Fitting a minibinder to a GPP34 family phosphoprotein

A surface rich in arginine and glutamine poses a difficult chemical problem. Its side chains are flexible and well solvated, so a binder has to displace water and offer something at least as good in return. The target here, a GPP34 family phosphoprotein from Propionibacteriaceae, presented such a surface across several helices and loops.

The target sequence was: MEFFGNLAHQITLLAINEQTGRVRNRGQLKLAAAGATLAELAMQERVSLVDKKVQVHDARPIGDPLLDAMLRVLGTHPAHRPARIIQAGGGFYLDQSMDDMTRSGWLVKKPARGLGGDRYRILNAQELTAARELAATAIRDPAGVTSRAACLGGLALELQFGKWLAPEAGWRQRWRSQRVLQQRDWVVKAVHDIIASQQSATTAAISS

The starting design, a 69-residue minibinder, was: MSEEEKVELVYRLALDARVIYIEFKRFLRRNGLSDEDAEFIASNFYRGFLAEADDFADEHGRDFDLFDL

Modelled complex:
Amino acid sequence: MEFFGNLAHQITLLAINEQTGRVRNRGQLKLAAAGATLAELAMQERVSLVDKKVQVHDARPIGDPLLDAMLRVLGTHPAHRPARIIQAGGGFYLDQSMDDMTRSGWLVKKPARGLGGDRYRILNAQELTAARELAATAIRDPAGVTSRAACLGGLALELQFGKWLAPEAGWRQRWRSQRVLQQRDWVVKAVHDIIASQQSATTAAISS
Amino acid sequence: MSEEEKVELVYRLALDARVIYIEFKRFLRRNGLSDEDAEFIASNFYRGFLAEADDFADEHGRDFDLFDL
Repeated sequence: MEFFGNLAHQITLLAINEQTGRVRNRGQLKLAAAGATLAELAMQERVSLVDKKVQVHDARPIGDPLLDAMLRVLGTHPAHRPARIIQAGGGFYLDQSMDDMTRSGWLVKKPARGLGGDRYRILNAQELTAARELAATAIRDPAGVTSRAACLGGLALELQFGKWLAPEAGWRQRWRSQRVLQQRDWVVKAVHDIIASQQSATTAAISS
Repeated sequence: MSEEEKVELVYRLALDARVIYIEFKRFLRRNGLSDEDAEFIASNFYRGFLAEADDFADEHGRDFDLFDL
């Protein structure tokens, strides 16, 4: 049985600390995994952004459980803003991505204790290296890479993975790339906006 | 300072860092940056610090998600 990772698997793979197995930024990674799933549908021309709402052009199953789950939701509901779709998924797309990679032998799940959740050991070093290089290239050359690289790199920057992905790039370069990638990819922009909105709500509560 | 004390200090600083982020954003706006630019800069410094502190704490045996404080 062949398993080929998509953007949701790739961003999830990049989140795993290789030394400890901890999943970094799990709370916001849920948003990135849902966003990456939506981006895969857009790249396969199943959906597009029209007047700030995601329009479904073709709801037929693709044969990928992640993509088909989102297609079913989108095909049976009115068009919504990307942020609504991404948030509605909760942890499902992250959990499914981890399960896919564990079943395929890319990961070994380890018992966890504490608030960080389950831990993982990466067995497929080749796929990790490929995902890292795709994201790092987008961080170094955000205007010049493919749409797939731009989405992966943009999501990685939104999750604050940029320092270890492209350590040779200073913070100024990473922030410039973050803005460029948000402009290039409406999924990256949507994930950014959700995180920023959550930050504003928390700030208001503290300031009271 | 023991390694455990260092980890605890980093965690306590992360809890306080949100106040620092609010003040830094206000500082940037007072010095002429738009609301959007001030938020982008201050948020990235804050969230970049959280990412570093989170990895440091994890590597020293603390397992809590600083992004969900």

Every structure and every effect on binding described here came from a prediction model, and none was measured. Mutations were made only in the binder, each variant being built on the running best and compared with it. At the start, the binder's second helix supplied most of the contacts, helped by its first helix and its C-terminal loop.

The variant with F40V and F67Y came out far behind in the prediction. The binder's Phe40, in the second helix, had rested against the target's Trp175, Gln178 and Arg179, while Phe67 in the loop lay against the target's Asn25. Valine offers much less surface than an aromatic ring, and tyrosine adds a hydroxyl to accommodate. The model could not place this variant reliably, however, and neither mutation could be blamed alone.

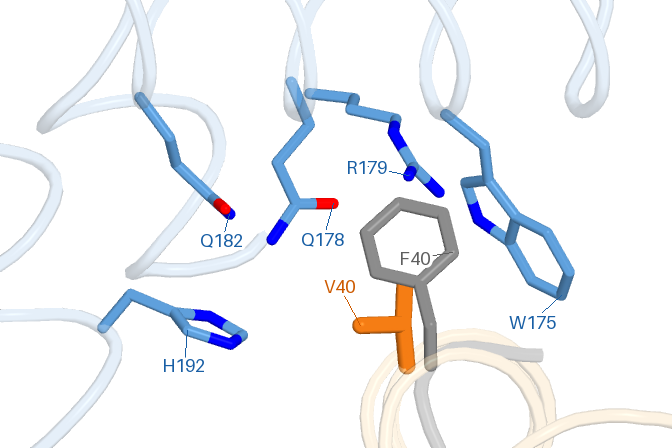
F40V near the target's Trp175, Gln178 and Arg179, with the old side chain in gray, the new one in orange and target residues in blue. These views use one predicted model apiece and draw its polar contacts as dashes; a bond that most other predictions lack is treated as absent in the text.

D68K left the predicted chance of binding about where it was. The binder's Asp68, in the loop, had only grazed the target's Gly27, and lysine found no lasting partner. A position so loosely engaged could apparently absorb a reversal of charge.

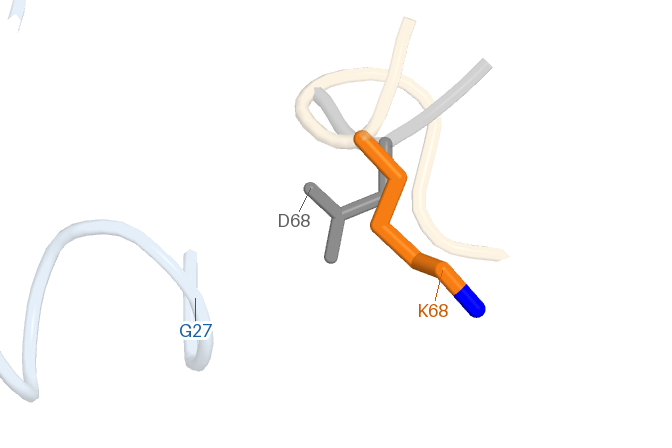
D68K beside the target's Gly27.

With D58V, the binder was far less likely to bind, by the model. Its Asp58, late in the second helix, had hydrogen-bonded to the target's Thr20, lain against Thr20 and Arg22, and formed a salt bridge with Arg119. No trustworthy complex emerged for valine, whose branched hydrocarbon side chain probably suited this polar spot poorly.

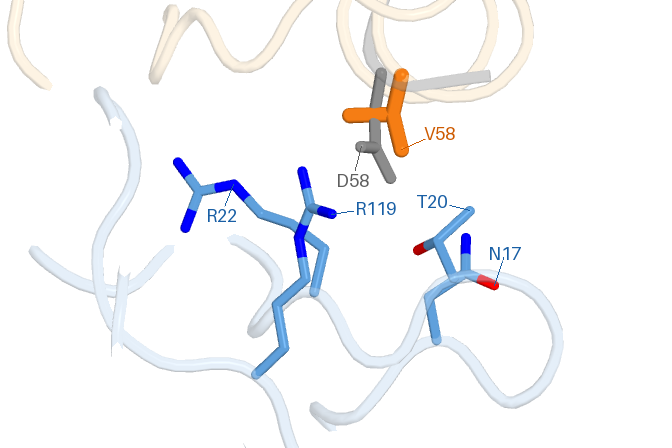
D58V among the target's Asn17, Thr20, Arg22 and Arg119.

Pairing R47L with D54F also put the design far behind in the prediction. In the second helix, Arg47 had donated hydrogen bonds to the target's Gln28 and the backbone of Glu158, while lying along Gln160 and Ile195. The binder's Asp54 had paired with the target's Arg22. Neither hydrophobic replacement could make such polar bonds, but with both changed and no dependable pose, their separate costs were unknown.

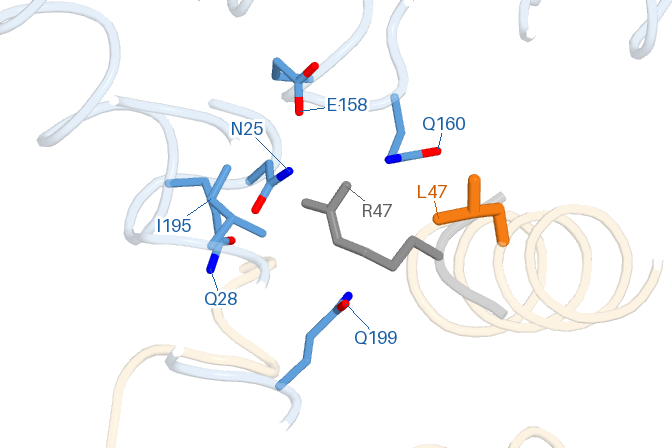
R47L with the target's Gln28, Glu158, Gln160 and Ile195.

D37R and N44H together made binding much less likely, by the model. The binder's Asp37 had formed a salt bridge with the target's Arg179, whereas arginine, carrying the same charge as that partner, made no stable contact. Further along the helix, His44 still touched the target's Trp175 but lacked the hydrogen bonds Asn44 had made to Gln160 and Gln178. The binder's Phe45 also slipped off Trp175. Either mutation could have accounted for the decline.

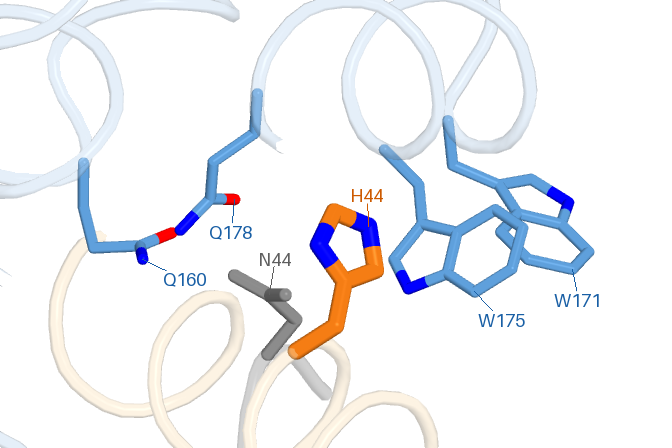
N44H near the target's Gln160, Trp171, Trp175 and Gln178.

R47Y came out behind in the prediction. The tyrosine lay against the target's Gln28, Gln160, Ile195 and Gln199 and hydrogen-bonded to Gln199, but arginine's bonds to Gln28 and the Glu158 backbone were gone. Filling the space was apparently no substitute for a long, positively charged hydrogen-bond donor.

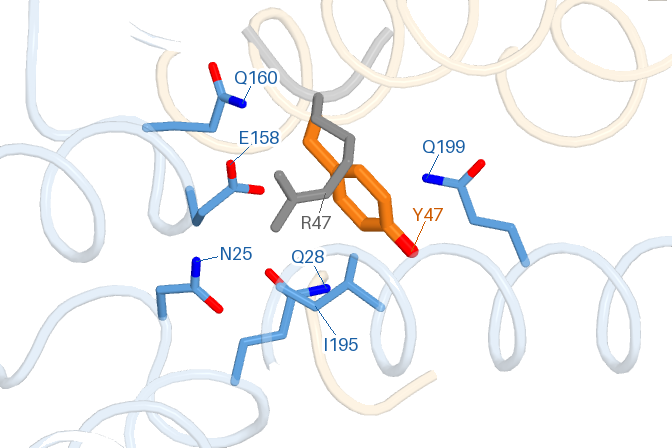
R47Y surrounded by the target's Gln28, Glu158, Gln160, Ile195 and Gln199.

The prediction placed F45I with R47E far behind, and gave it no reliable binding pose. The binder's Phe45 had leaned on the target's Trp175, a ring contact that isoleucine might reproduce poorly. Glutamate at 47 would put an acceptor where a donor had met the target's Glu158 backbone. That fitted the earlier losses at 47, although this pair could not isolate the cause.

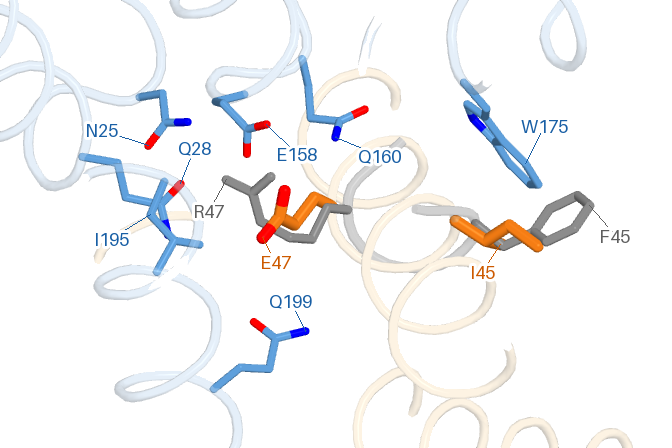
R47E and F45I, laid onto the earlier design's pose, near the target's Gln28, Glu158, Gln160 and Trp175.

I41T was more likely to bind, by the model, and became the running best. Both isoleucine and threonine at this second-helix position rested on the target's Trp175, so the contacts did not explain the gain. Possibly a smaller, more polar side chain sat more comfortably beside the indole ring.

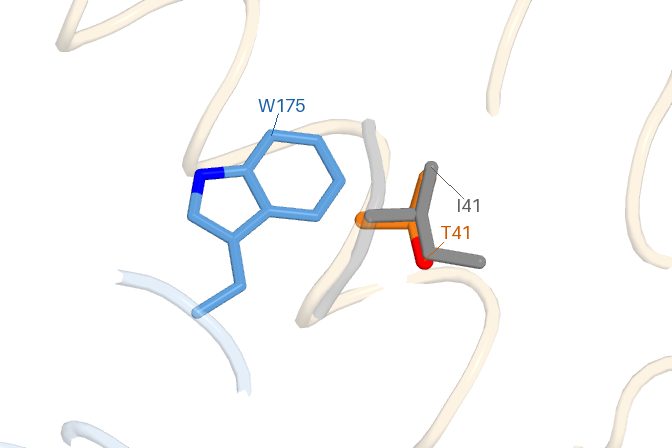
I41T next to the target's Trp175.

On this Thr41 background, D37F with E59H fell far behind in the prediction. Phenylalanine gave up the salt bridge to the target's Arg179 and found no consistent contact in exchange. The binder's Glu59 had held no regular partner, and histidine merely brushed the target's Gln19 and Thr20. The lost bridge was the likelier cause, especially as D37R had also removed it, but position 37 was never changed alone.

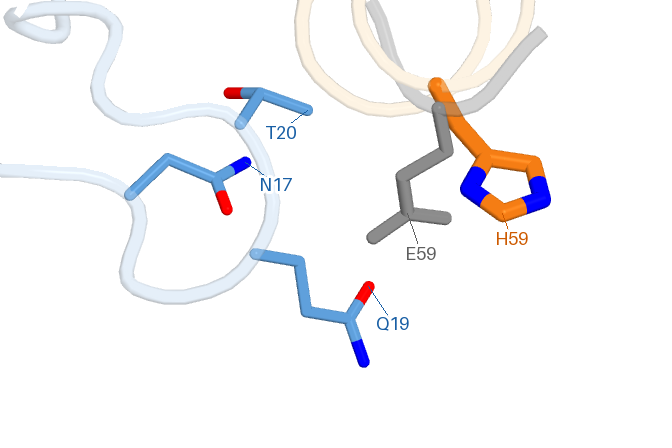
E59H near the target's Asn17, Gln19 and Thr20.

E52D with D63E came out roughly level in the prediction and was not kept. Shortened to aspartate, the binder's residue 52 still paired with the target's Lys163. In the binder's loop, Glu63 retained the bridge to the target's Arg119, lost the one to Arg22, and moved its backbone partner from Gly116 to Gly117. Together these acids tolerated a change of length, perhaps because each still reached a positive charge.

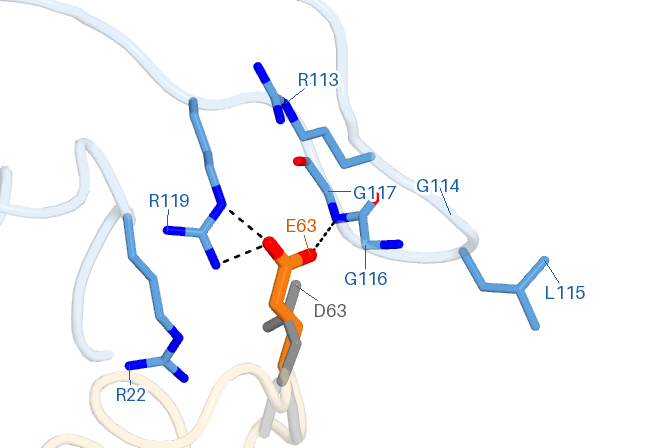
D63E with the target's Arg22, Gly116, Gly117 and Arg119.

By the model, E39R made the design less likely to bind. The binder's Glu39, in the second helix, had only skimmed the target's Gln199, and arginine settled on nothing. Elsewhere, the binder's Arg47 lost contact with Gln199, and its Asp63 lost the bridge to the target's Arg22. The cost may have been indirect, or may have reflected added positive charge near an arginine-rich surface.

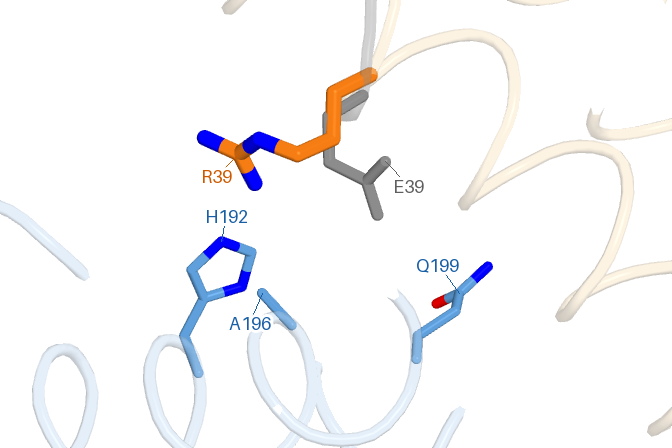
E39R near the target's His192, Ala196 and Gln199.

F67G finished behind in the prediction. Removing the ring erased the binder loop's contact with the target's Asn25, and a new contact between the binder's Tyr46 and the target's Gln199 did not make up for it. Glycine may also have left the loop more flexible and costlier to hold in place.

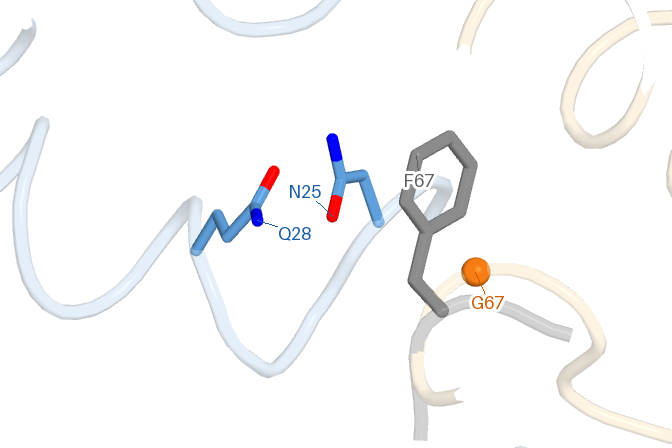
F67G beside the target's Asn25 and Gln28.

D58E was far less likely to bind, by the model. Glutamate kept all of aspartate's contacts with the target's Thr20, Arg22 and Arg119, and even added a salt bridge to Arg22, so the contacts offered no explanation. One possibility is that the extra methylene spoiled a closely spaced arrangement.

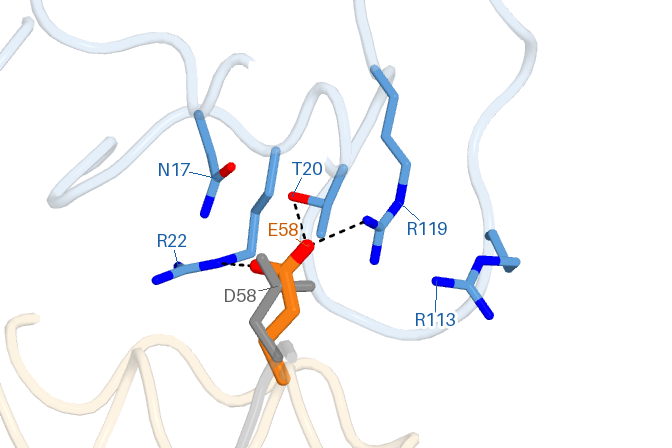
D58E among the target's Asn17, Thr20, Arg22 and Arg119.

D58Q also came out behind in the prediction, though less severely. Glutamine hydrogen-bonded to the target's Asn17 and Thr20 and touched Arg22, but had no salt bridge to Arg119. Since this neutral amide fared better than glutamate, charge alone could not explain position 58. Taken with the valine result, the pattern suggested a need for aspartate's particular combination of short reach and polarity.

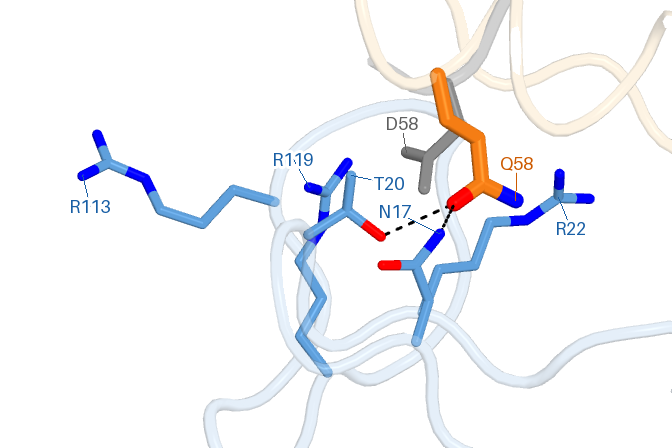
D58Q with the target's Asn17, Thr20, Arg22 and Arg119.

A51V with E52M left the prediction essentially unchanged, and the running best stood. The binder's Ala51 had scarcely reached the target's Gln160, whereas valine nestled against Arg24, Asn25, Gln160 and Trp164. Methionine at 52 lay along the target's Lys163 and Trp164 but surrendered the salt bridge to Lys163. The added packing may simply have offset the lost charge pair.

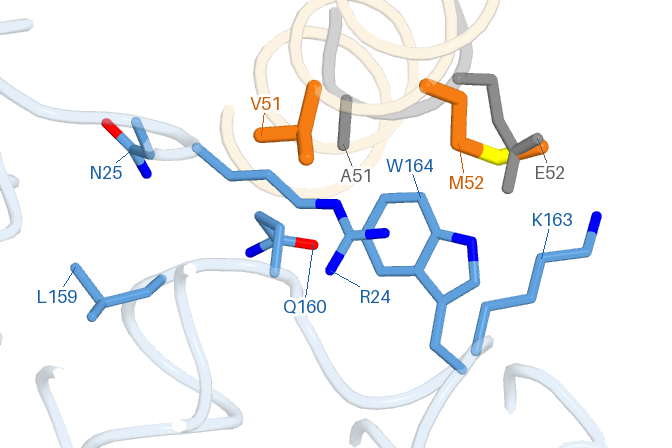
A51V and E52M near the target's Arg24, Asn25, Gln160, Lys163 and Trp164.

D54E with D65Q came out ahead in the prediction and became the running best. The longer Glu54 kept the salt bridge to the target's Arg22, lay against that residue, and reached the backbone of Asn25 with a hydrogen bond. In the binder's loop, Gln65 only grazed the target's Arg22 and Arg26, as aspartate had. The binder's Arg47 exchanged its bond to the target's Gln28 for a salt bridge with Glu158, and the binder's Asp63 lost its bridge to Arg119 while gaining a bond to the Gly117 backbone. Glutamate's reach was a plausible source of the gain, but neither mutation was tested alone.

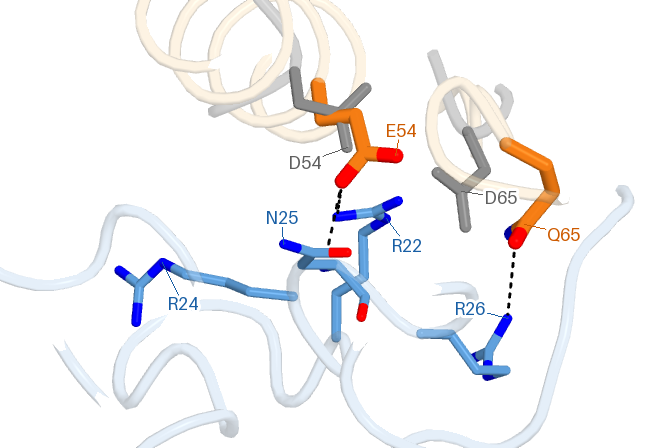
D54E and D65Q with the target's Arg22, Arg24, Asn25 and Arg26.

The overall best design carried I41T, D54E and D65Q. By the model it was far more likely to bind than the starting design, and its interface was predicted with confidence.

Its sequence was: MSEEEKVELVYRLALDARVIYIEFKRFLRRNGLSDEDAEFTASNFYRGFLAEAEDFADEHGRDFQLFDL

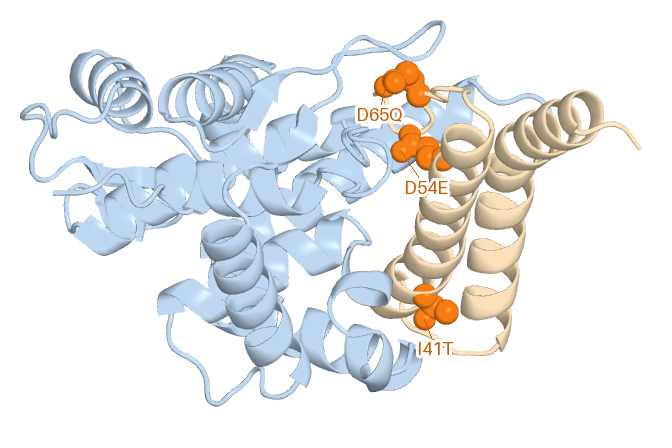
The whole final complex, with the target in pale blue, the binder in pale orange and the side chains that differ from the start as orange spheres.

For this target, the predictions favor a helix that presents acids of suitable length to the basic loops. The clearest preference was for aspartate at binder position 58, facing the target's Thr20, Arg22 and Arg119, supported by acids at 54, 55 and 63. They also favor arginine at 47, directed at the target's Glu158, threonine over isoleucine at 41, and the phenylalanine ring at 67 against the target's Asn25. The binder's Phe40, Asn44 and Phe45 around the target's Trp175, and its Asp37 opposite Arg179, look worth keeping, though that evidence came only from paired mutations. Binder positions 51, 52 and 68 appeared more forgiving. The predictions argue against placing arginine at 39, replacing polar anchors with hydrophobic groups, and assuming that a conservative substitution or an extra contact will help.